Researcher: The target is a BLUF domain-containing protein from Novosphingobium. Its site spans a helical stretch and the neighbouring strands.

Target sequence: MRLWKLSYTSVAVGSHDEALRQAHEICARSEDRNARIGVSSVLTLHRGRFAQVLEGPEDAVRAALRRIIGDPRHHSLTVLADAPLVSRRYGAWAMAYRDPRAFLSEQLDDILQQTADVVRAMKATWH

Starting 65-residue minibinder: MSHLEQIERLIAWVFIDDPEQYNKFMSYLKSELAKGNAVEPTKLDEDNDIQYFRADSGKEFSLQL

Folding the sequences together gives this model.
């Protein structure tokens, strides 16, 4: 099984309060489907923009993204990450709402650690 | 997608209405990377919503979330 991470941001339709209510509804409605297809996910809302991370089999996460692109509750989707994944961060949740500050901290930690590993490996002395 | 591109997009999302903070963070990160230095998050001040960072150079940075 090939684990994959897709993440995106998009512009929510309507007010922040409406978008927040929609985010919680989406999480509740998506949980069973995500569990069946082996997808773990968190959704957040920050300054009128959704962001979401999808983890799971590559085909499943890409199929989920195709459905998400067609959802009329948002527009102007931009991909934040599209890459192989070694281990899940959100494996405990098929779909959950995540505080946007926690989401940012978690995503920064992942990508900066990966970057640090590469930088330090490049500086290693030749053997 | 490169790690730098991923970071740029993530920080742009967070600071959509604060281009000064976006630019300051990206300048700090790019400057350290150009010197061959990694940057890591160190502490999250949950009471004040501040994420702290430290580069291999010892230079620190903070983001108001």
């Amino acid at each position: 099984m090939r684990l994959w991470k897709l993440s995106y941001t998009s512009v929510a339709v309507g007010s922040h309060d409406e978008a927040l209510r929609q985010a919680h509804e989406i999480c509740a409605r998506s949980e069973d489907r995500n569990a069946r297809i082996g997808v773990s996910s968190v959704l957040t809302l920050h300054r009128g923009r959704f962001a979401q991370v999808l983890e799971g089999p590559e085909d499943a996460v890409r199929a989920a993204l195709r459905r998400i692109i067609g959802d009329p509750r948002h527009h102007s989707l931009t991909v934040l990450a599209d890459a192989p994944l070694v281990s899940r961060r959100y494996g405990a949740w098929a779909m959950a709402y995540r505080d946007p500050r926690a989401f940012l901290s978690e995503q920064l930690d992942d990508i900066l650690q990966q970057t640090a590993d590469v930088v330090r490996a490049m500086k290693a002395t030749w053997h | 997608m490169s790690h730098l591109e991923q970071i740029e997009r993530l920080i742009a999302w967070v600071f959509i209405d604060d281009p000064e903070q976006y630019n300051k963070f990206m300048s700090y990160l790019k400057s350290e990377l150009a010197k061959g230095n990694a940057v890591e998050p160190t502490k999250l001040d949950e009471d004040n919503d501040i994420q702290y960072f430290r580069a291999d150079s010892g230079k620190e940075f903070s983001l108001q979330l």

How do they meet?

Modeller: The structures and binding effects are all computed, not measured, and may be mistaken. The binder's first helix lies between the target's strands and helices, while its sheet and loops cover the helical stretch. Each round mutates the baseline, meaning the best binder so far.

Researcher: Is the H3Q, E40R, L65A version a better binder?

Modeller: No, it is predicted to be poorer. Q3 loses the hydrogen bond to target Q114, R40 swaps a salt bridge with target R120 for one with D109, and A65 lets go of target R101 and L104. The binder also shifts.

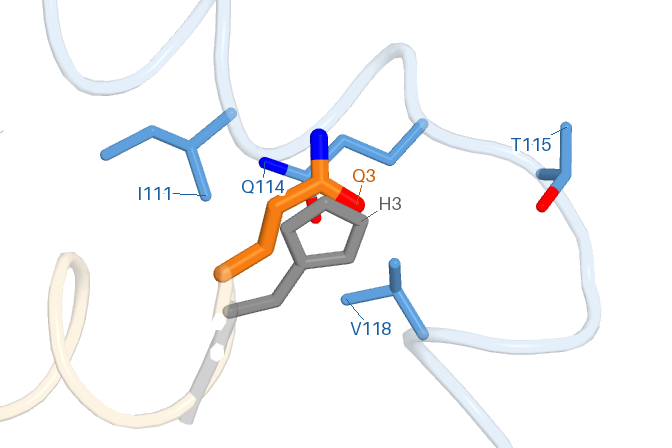
H3Q near target Q114 and V118, with the old side chain gray, the new orange and target residues blue. These views use one predicted model apiece and draw its polar contacts as dashes; the text goes by what most predictions agree on, which may be fewer bonds.

Researcher: Do W13M, V14R and D17Y weaken binding?

Modeller: Yes, predicted binding is far weaker, with no reliable placement. Binder W13 normally nestles among target T9, T44, H46, R49, A51 and F103, and methionine may fill that pocket poorly, though the other mutations could contribute.

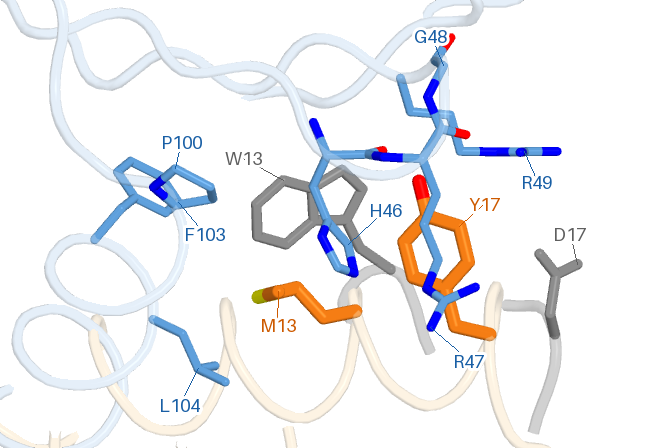
W13M and D17Y overlaid on the baseline pose, near target H46, R47 and F103.

Researcher: Consider M1K, D17M, E40Y and F53H. Do they raise, lower or preserve binding?

Modeller: They lower it in the prediction, and the binder sits differently. Salt bridges to target R47 and R120 disappear, as does hydrophobic packing by binder M1 on target V79 and L80, and by binder F53 on target L108 and L112.

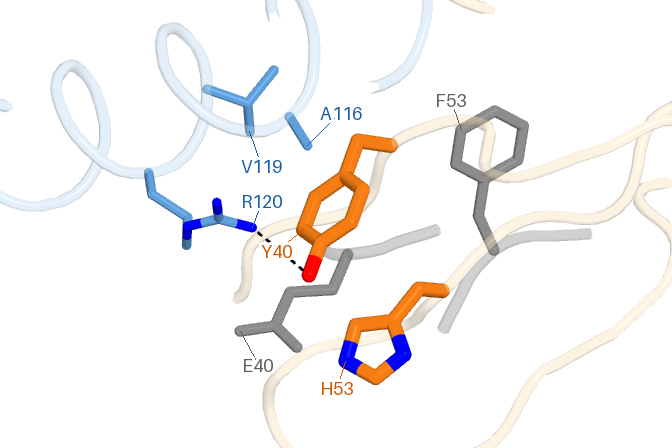
E40Y and F53H with target A116, V119 and R120, the old binder overlaid on the new pose.

Researcher: What happens with L10T, I11M, L29I and A38I?

Modeller: Predicted binding gets weaker. Binder L10 rests against target L104, Q107 and L108, whereas the smaller, polar threonine only grazes the surface, plausibly leaving a gap. The other three keep their partners.

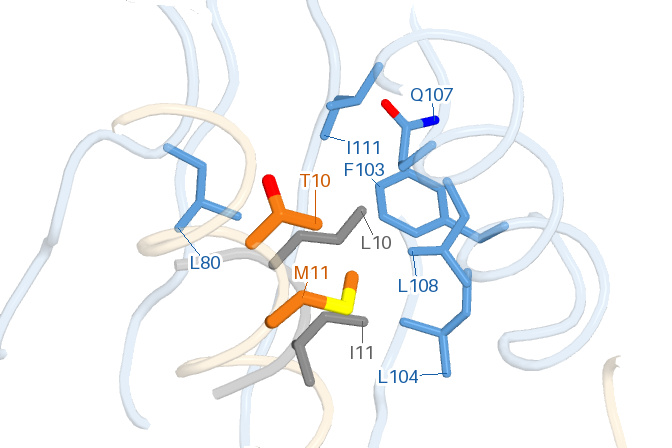
L10T and I11M near target L104, Q107 and L108.

Researcher: Imagine only V14T, L29Q and E40D. How would affinity compare?

Modeller: Expected affinity is lower than the baseline's. T14 keeps valine's contacts, but the shorter D40 no longer reaches target A116 or R120, and the pose moves. Keeping the charge may not be enough.

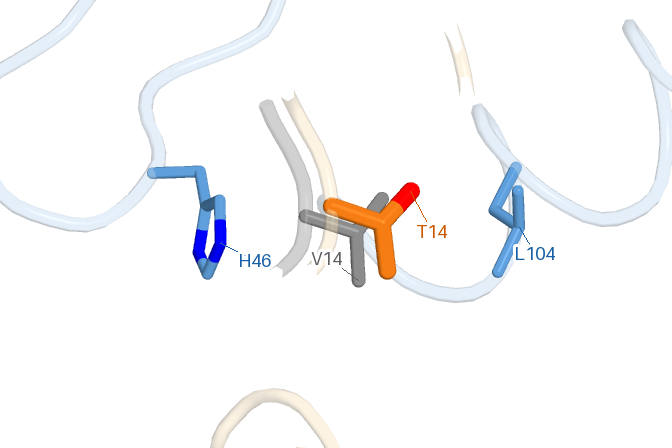
V14T beside target H46 and L104.

Researcher: Would H3Q, Q6Y, I16E and P41K make the binder better?

Modeller: Probably not; predicted binding looks unchanged. Y6 adds hydrogen bonds to target S7 and Q107, while E16 and K41 form salt bridges with target R49 and D109. Lost hydrogen bonds to target Q114 and V79 may offset these.

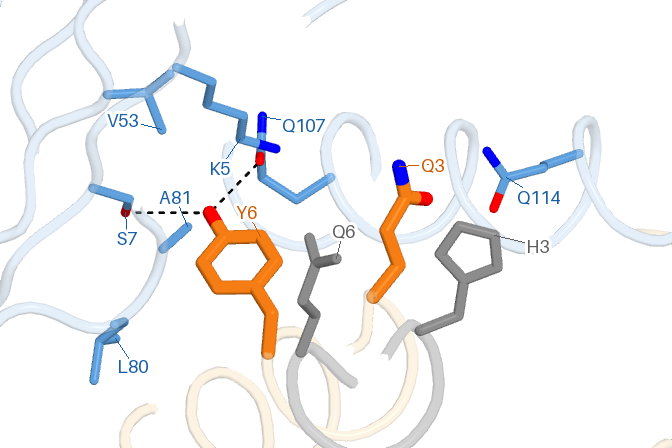
Q6Y and H3Q near target S7, Q107 and Q114.

Researcher: Is the M1F, I7L, I16V version better?

Modeller: No, it is modelled as on par. All three stay hydrophobic: F1 adds target A81, L7 keeps target I111 and L112, and V16 holds target R49 but loses R47.

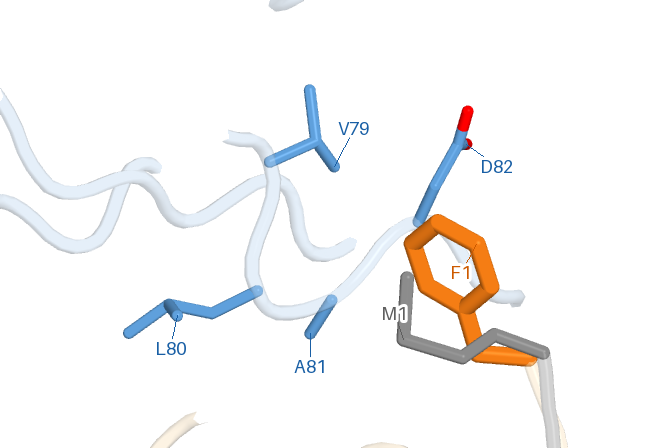
M1F beside target V79, L80 and A81.

Researcher: Do L10V, L29H and V39L make a weaker binder?

Modeller: Yes, weaker by prediction. V10 keeps target Q107 but loses L104 and L108, again suggesting that reach matters here. New packing by H29 on target T115 and L39 on target L112 apparently cannot compensate.

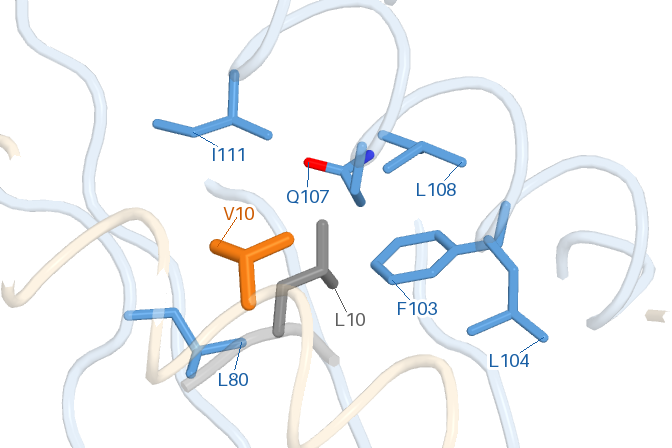
L10V near target L104, Q107 and L108.

Researcher: Take W13R, V14T, D17E and V39F. Does binding rise, fall or hold?

Modeller: Predicted binding falls sharply, and no dependable pose emerges. Putting a charge into binder W13's largely uncharged pocket is a plausible cause, but four mutations share the result.

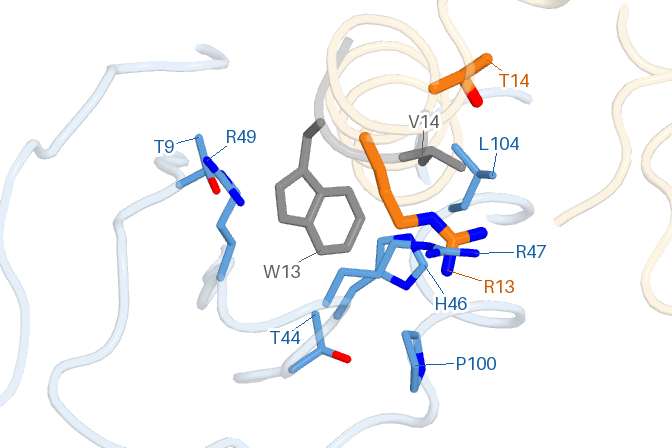
W13R and V14T overlaid on the baseline pose, near target T9, H46 and L104.

Researcher: What if we go with I16Y, Q51G and D56W?

Modeller: Computed binding gets much weaker, and the placement is uncertain. The mutations remove side chains that hydrogen-bond to target S105 and pair with target R120. Glycine might also loosen the binder's strand.

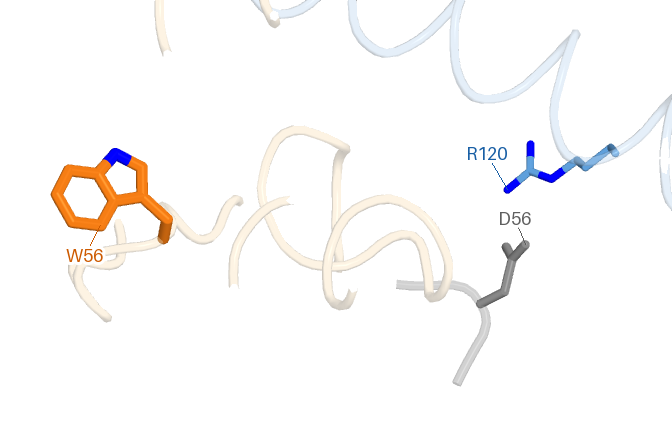
D56W overlaid on the baseline pose, near target R120.

Researcher: How would affinity compare with H3N, L10T and V14M?

Modeller: Predicted affinity is comparable. N3 only brushes target Q114. T10 gives up target L104, Q107 and L108, but M14 now covers those same residues, so a longer neighbour may make up for the missing leucine.

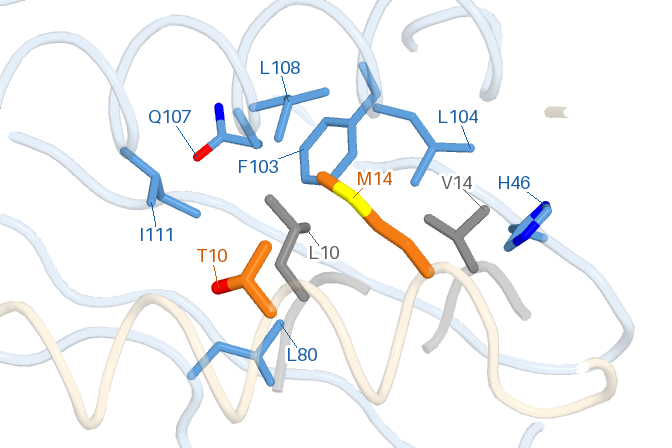
L10T and V14M near target L104, Q107 and L108.

Researcher: Would Q6M, V14Y and I16K improve the binder?

Modeller: Probably, yes; it is predicted to be far better and replaces the starting design as the baseline. Y14 keeps valine's backbone hydrogen bond to target H46 and its contact with L104, while adding packing against target H46, P100 and R101. M6 offers target A81 and I111 a greasier partner, and K16 retains only target R49. The ring's broader coverage is a likely contributor, though it isn't isolated.

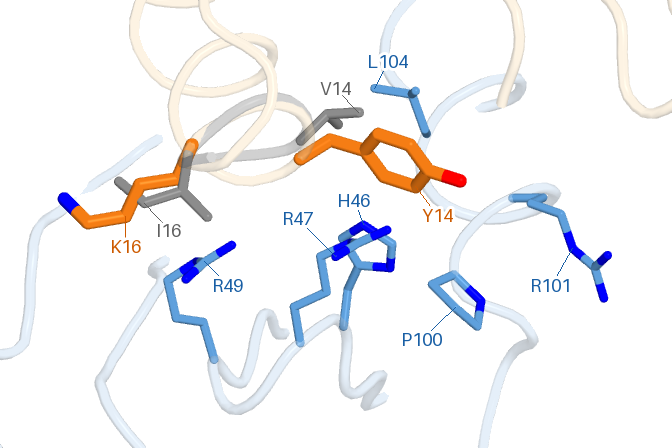
V14Y and I16K near target H46, R49, P100 and R101.

Researcher: Does adding K16E, N37F and P41T beat that baseline?

Modeller: No, the predictions are on par. E16 gains a salt bridge to target R49, T41 hydrogen-bonds to target D109 but leaves L112, and F37 stays peripheral. The polar gains may only repay the cost of shedding water.

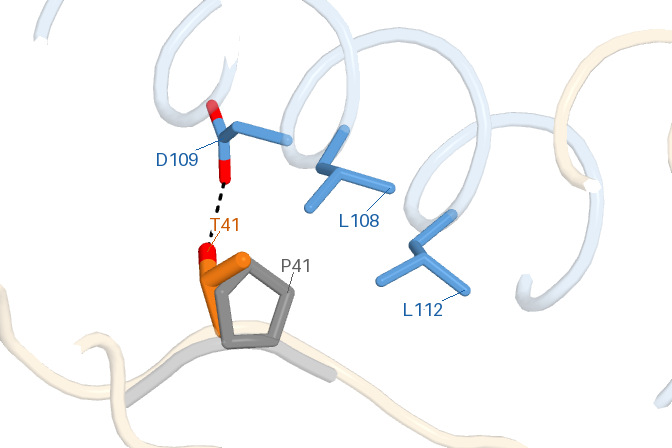
P41T near target L108, D109 and L112.

Researcher: Is binding weaker with L33F, G36V and N37S?

Modeller: Yes, far weaker in the prediction, with no trustworthy pose. Binder G36's backbone normally hydrogen-bonds to target K123. Valine may resist a loop shape that glycine allows, or F33 may crowd its surroundings.

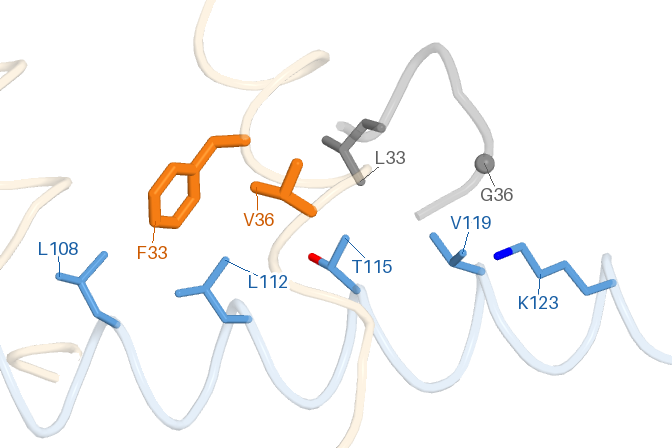
G36V and L33F overlaid on the baseline pose, near target T115, V119 and K123.

Researcher: Consider H3K, I11M, P41I and K43E. Which way does binding go?

Modeller: Predicted binding rises, and all four join the baseline. K3 keeps the hydrogen bond to target Q114, and its long chain adds target I111. I41 trades target L112 for S105 and L108, M11 stays on target L108, and E43 makes no lasting contact. Binder W13 also gains target F50, so the benefit may be spread around.

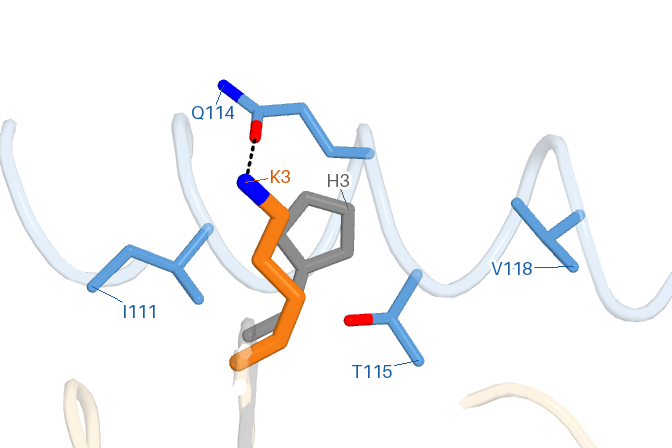
H3K near target I111 and Q114.

Researcher: What happens with R9W, F15I, Q51L and L65W?

Modeller: Modelled binding gets much weaker. W9 loses arginine's hydrogen bond to the backbone of target V79, L51 cannot hydrogen-bond to target S105, and I15 leaves target L104. Both tryptophans find new packing, apparently too little to compensate.

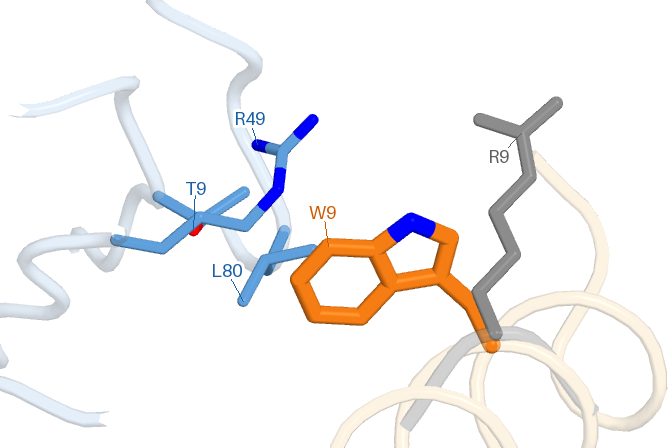
R9W near target T9, R49 and L80, the old binder overlaid on the new pose.

Researcher: Imagine N37T, F53Y and L65W instead. How does affinity compare?

Modeller: Expected affinity is far lower. T37 drops a hydrogen bond to target K123, and Y53 loses target L108, perhaps because its hydroxyl suits that hydrophobic patch poorly. W65 again touches more of the target without rescuing the design.

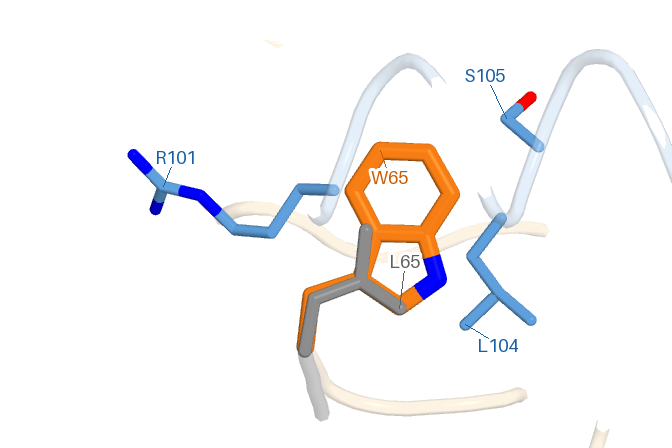
L65W near target R101, L104 and S105.

Researcher: Would I7R, L10I and K16D make it better?

Modeller: Probably not; the prediction looks far worse. R7 brings a charge against hydrophobic target I111, and D16 scarcely reaches target R49. I10 loses target L80, L104 and L108 while gaining F103, suggesting that shape matters as well as size.

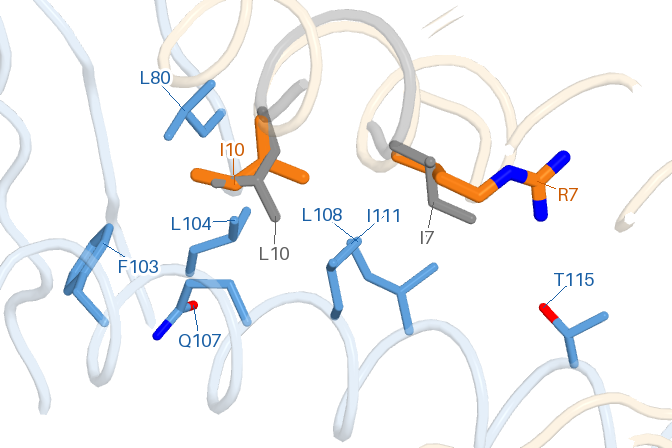
L10I and I7R near target L104, L108 and I111.

Researcher: Which design comes out best overall?

Modeller: The one carrying H3K, Q6M, I11M, V14Y, I16K, P41I and K43E. It is predicted to bind far better than the start, with a confidently modelled interface.

Final sequence: MSKLEMIERLMAWYFKDDPEQYNKFMSYLKSELAKGNAVEITELDEDNDIQYFRADSGKEFSLQL

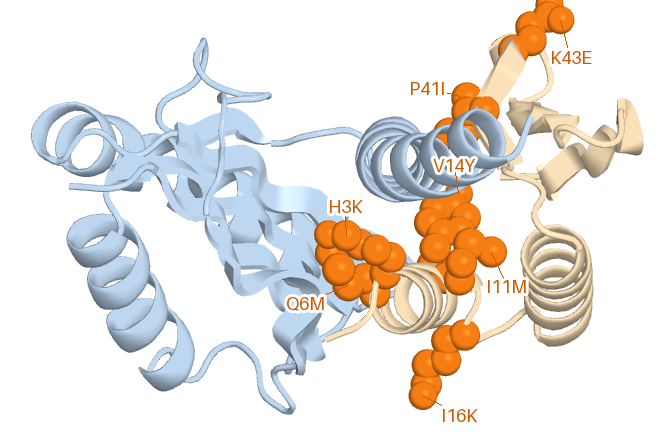
The final complex, with the target pale blue, the binder pale orange and side chains that differ from the start as orange spheres.

Researcher: What does this target want from a binder?

Modeller: The mutations come in groups, so these preferences are inferred. The predictions favor a hydrophobic face on the binder's first helix: tryptophan at 13 in the pocket around target H46 and F103, tyrosine at 14 reaching target P100 and R101, and leucine at 10 covering target L104 and L108. Nonpolar side chains at binder positions 6, 7, 11, 41 and 53 extend that cover along target L108, I111 and L112.

Around this core, they favor keeping the binder's polar links: R9 to the backbone of target V79, Q51 to target S105, acidic E40 and D56 to target R120, and the G36 loop to target K123. Binder position 16 tolerates several side chains, including either charge.

They argue against replacing binder W13, shrinking L10 without a neighbour to fill in, putting charge on the hydrophobic face, or trading polar links for bulk.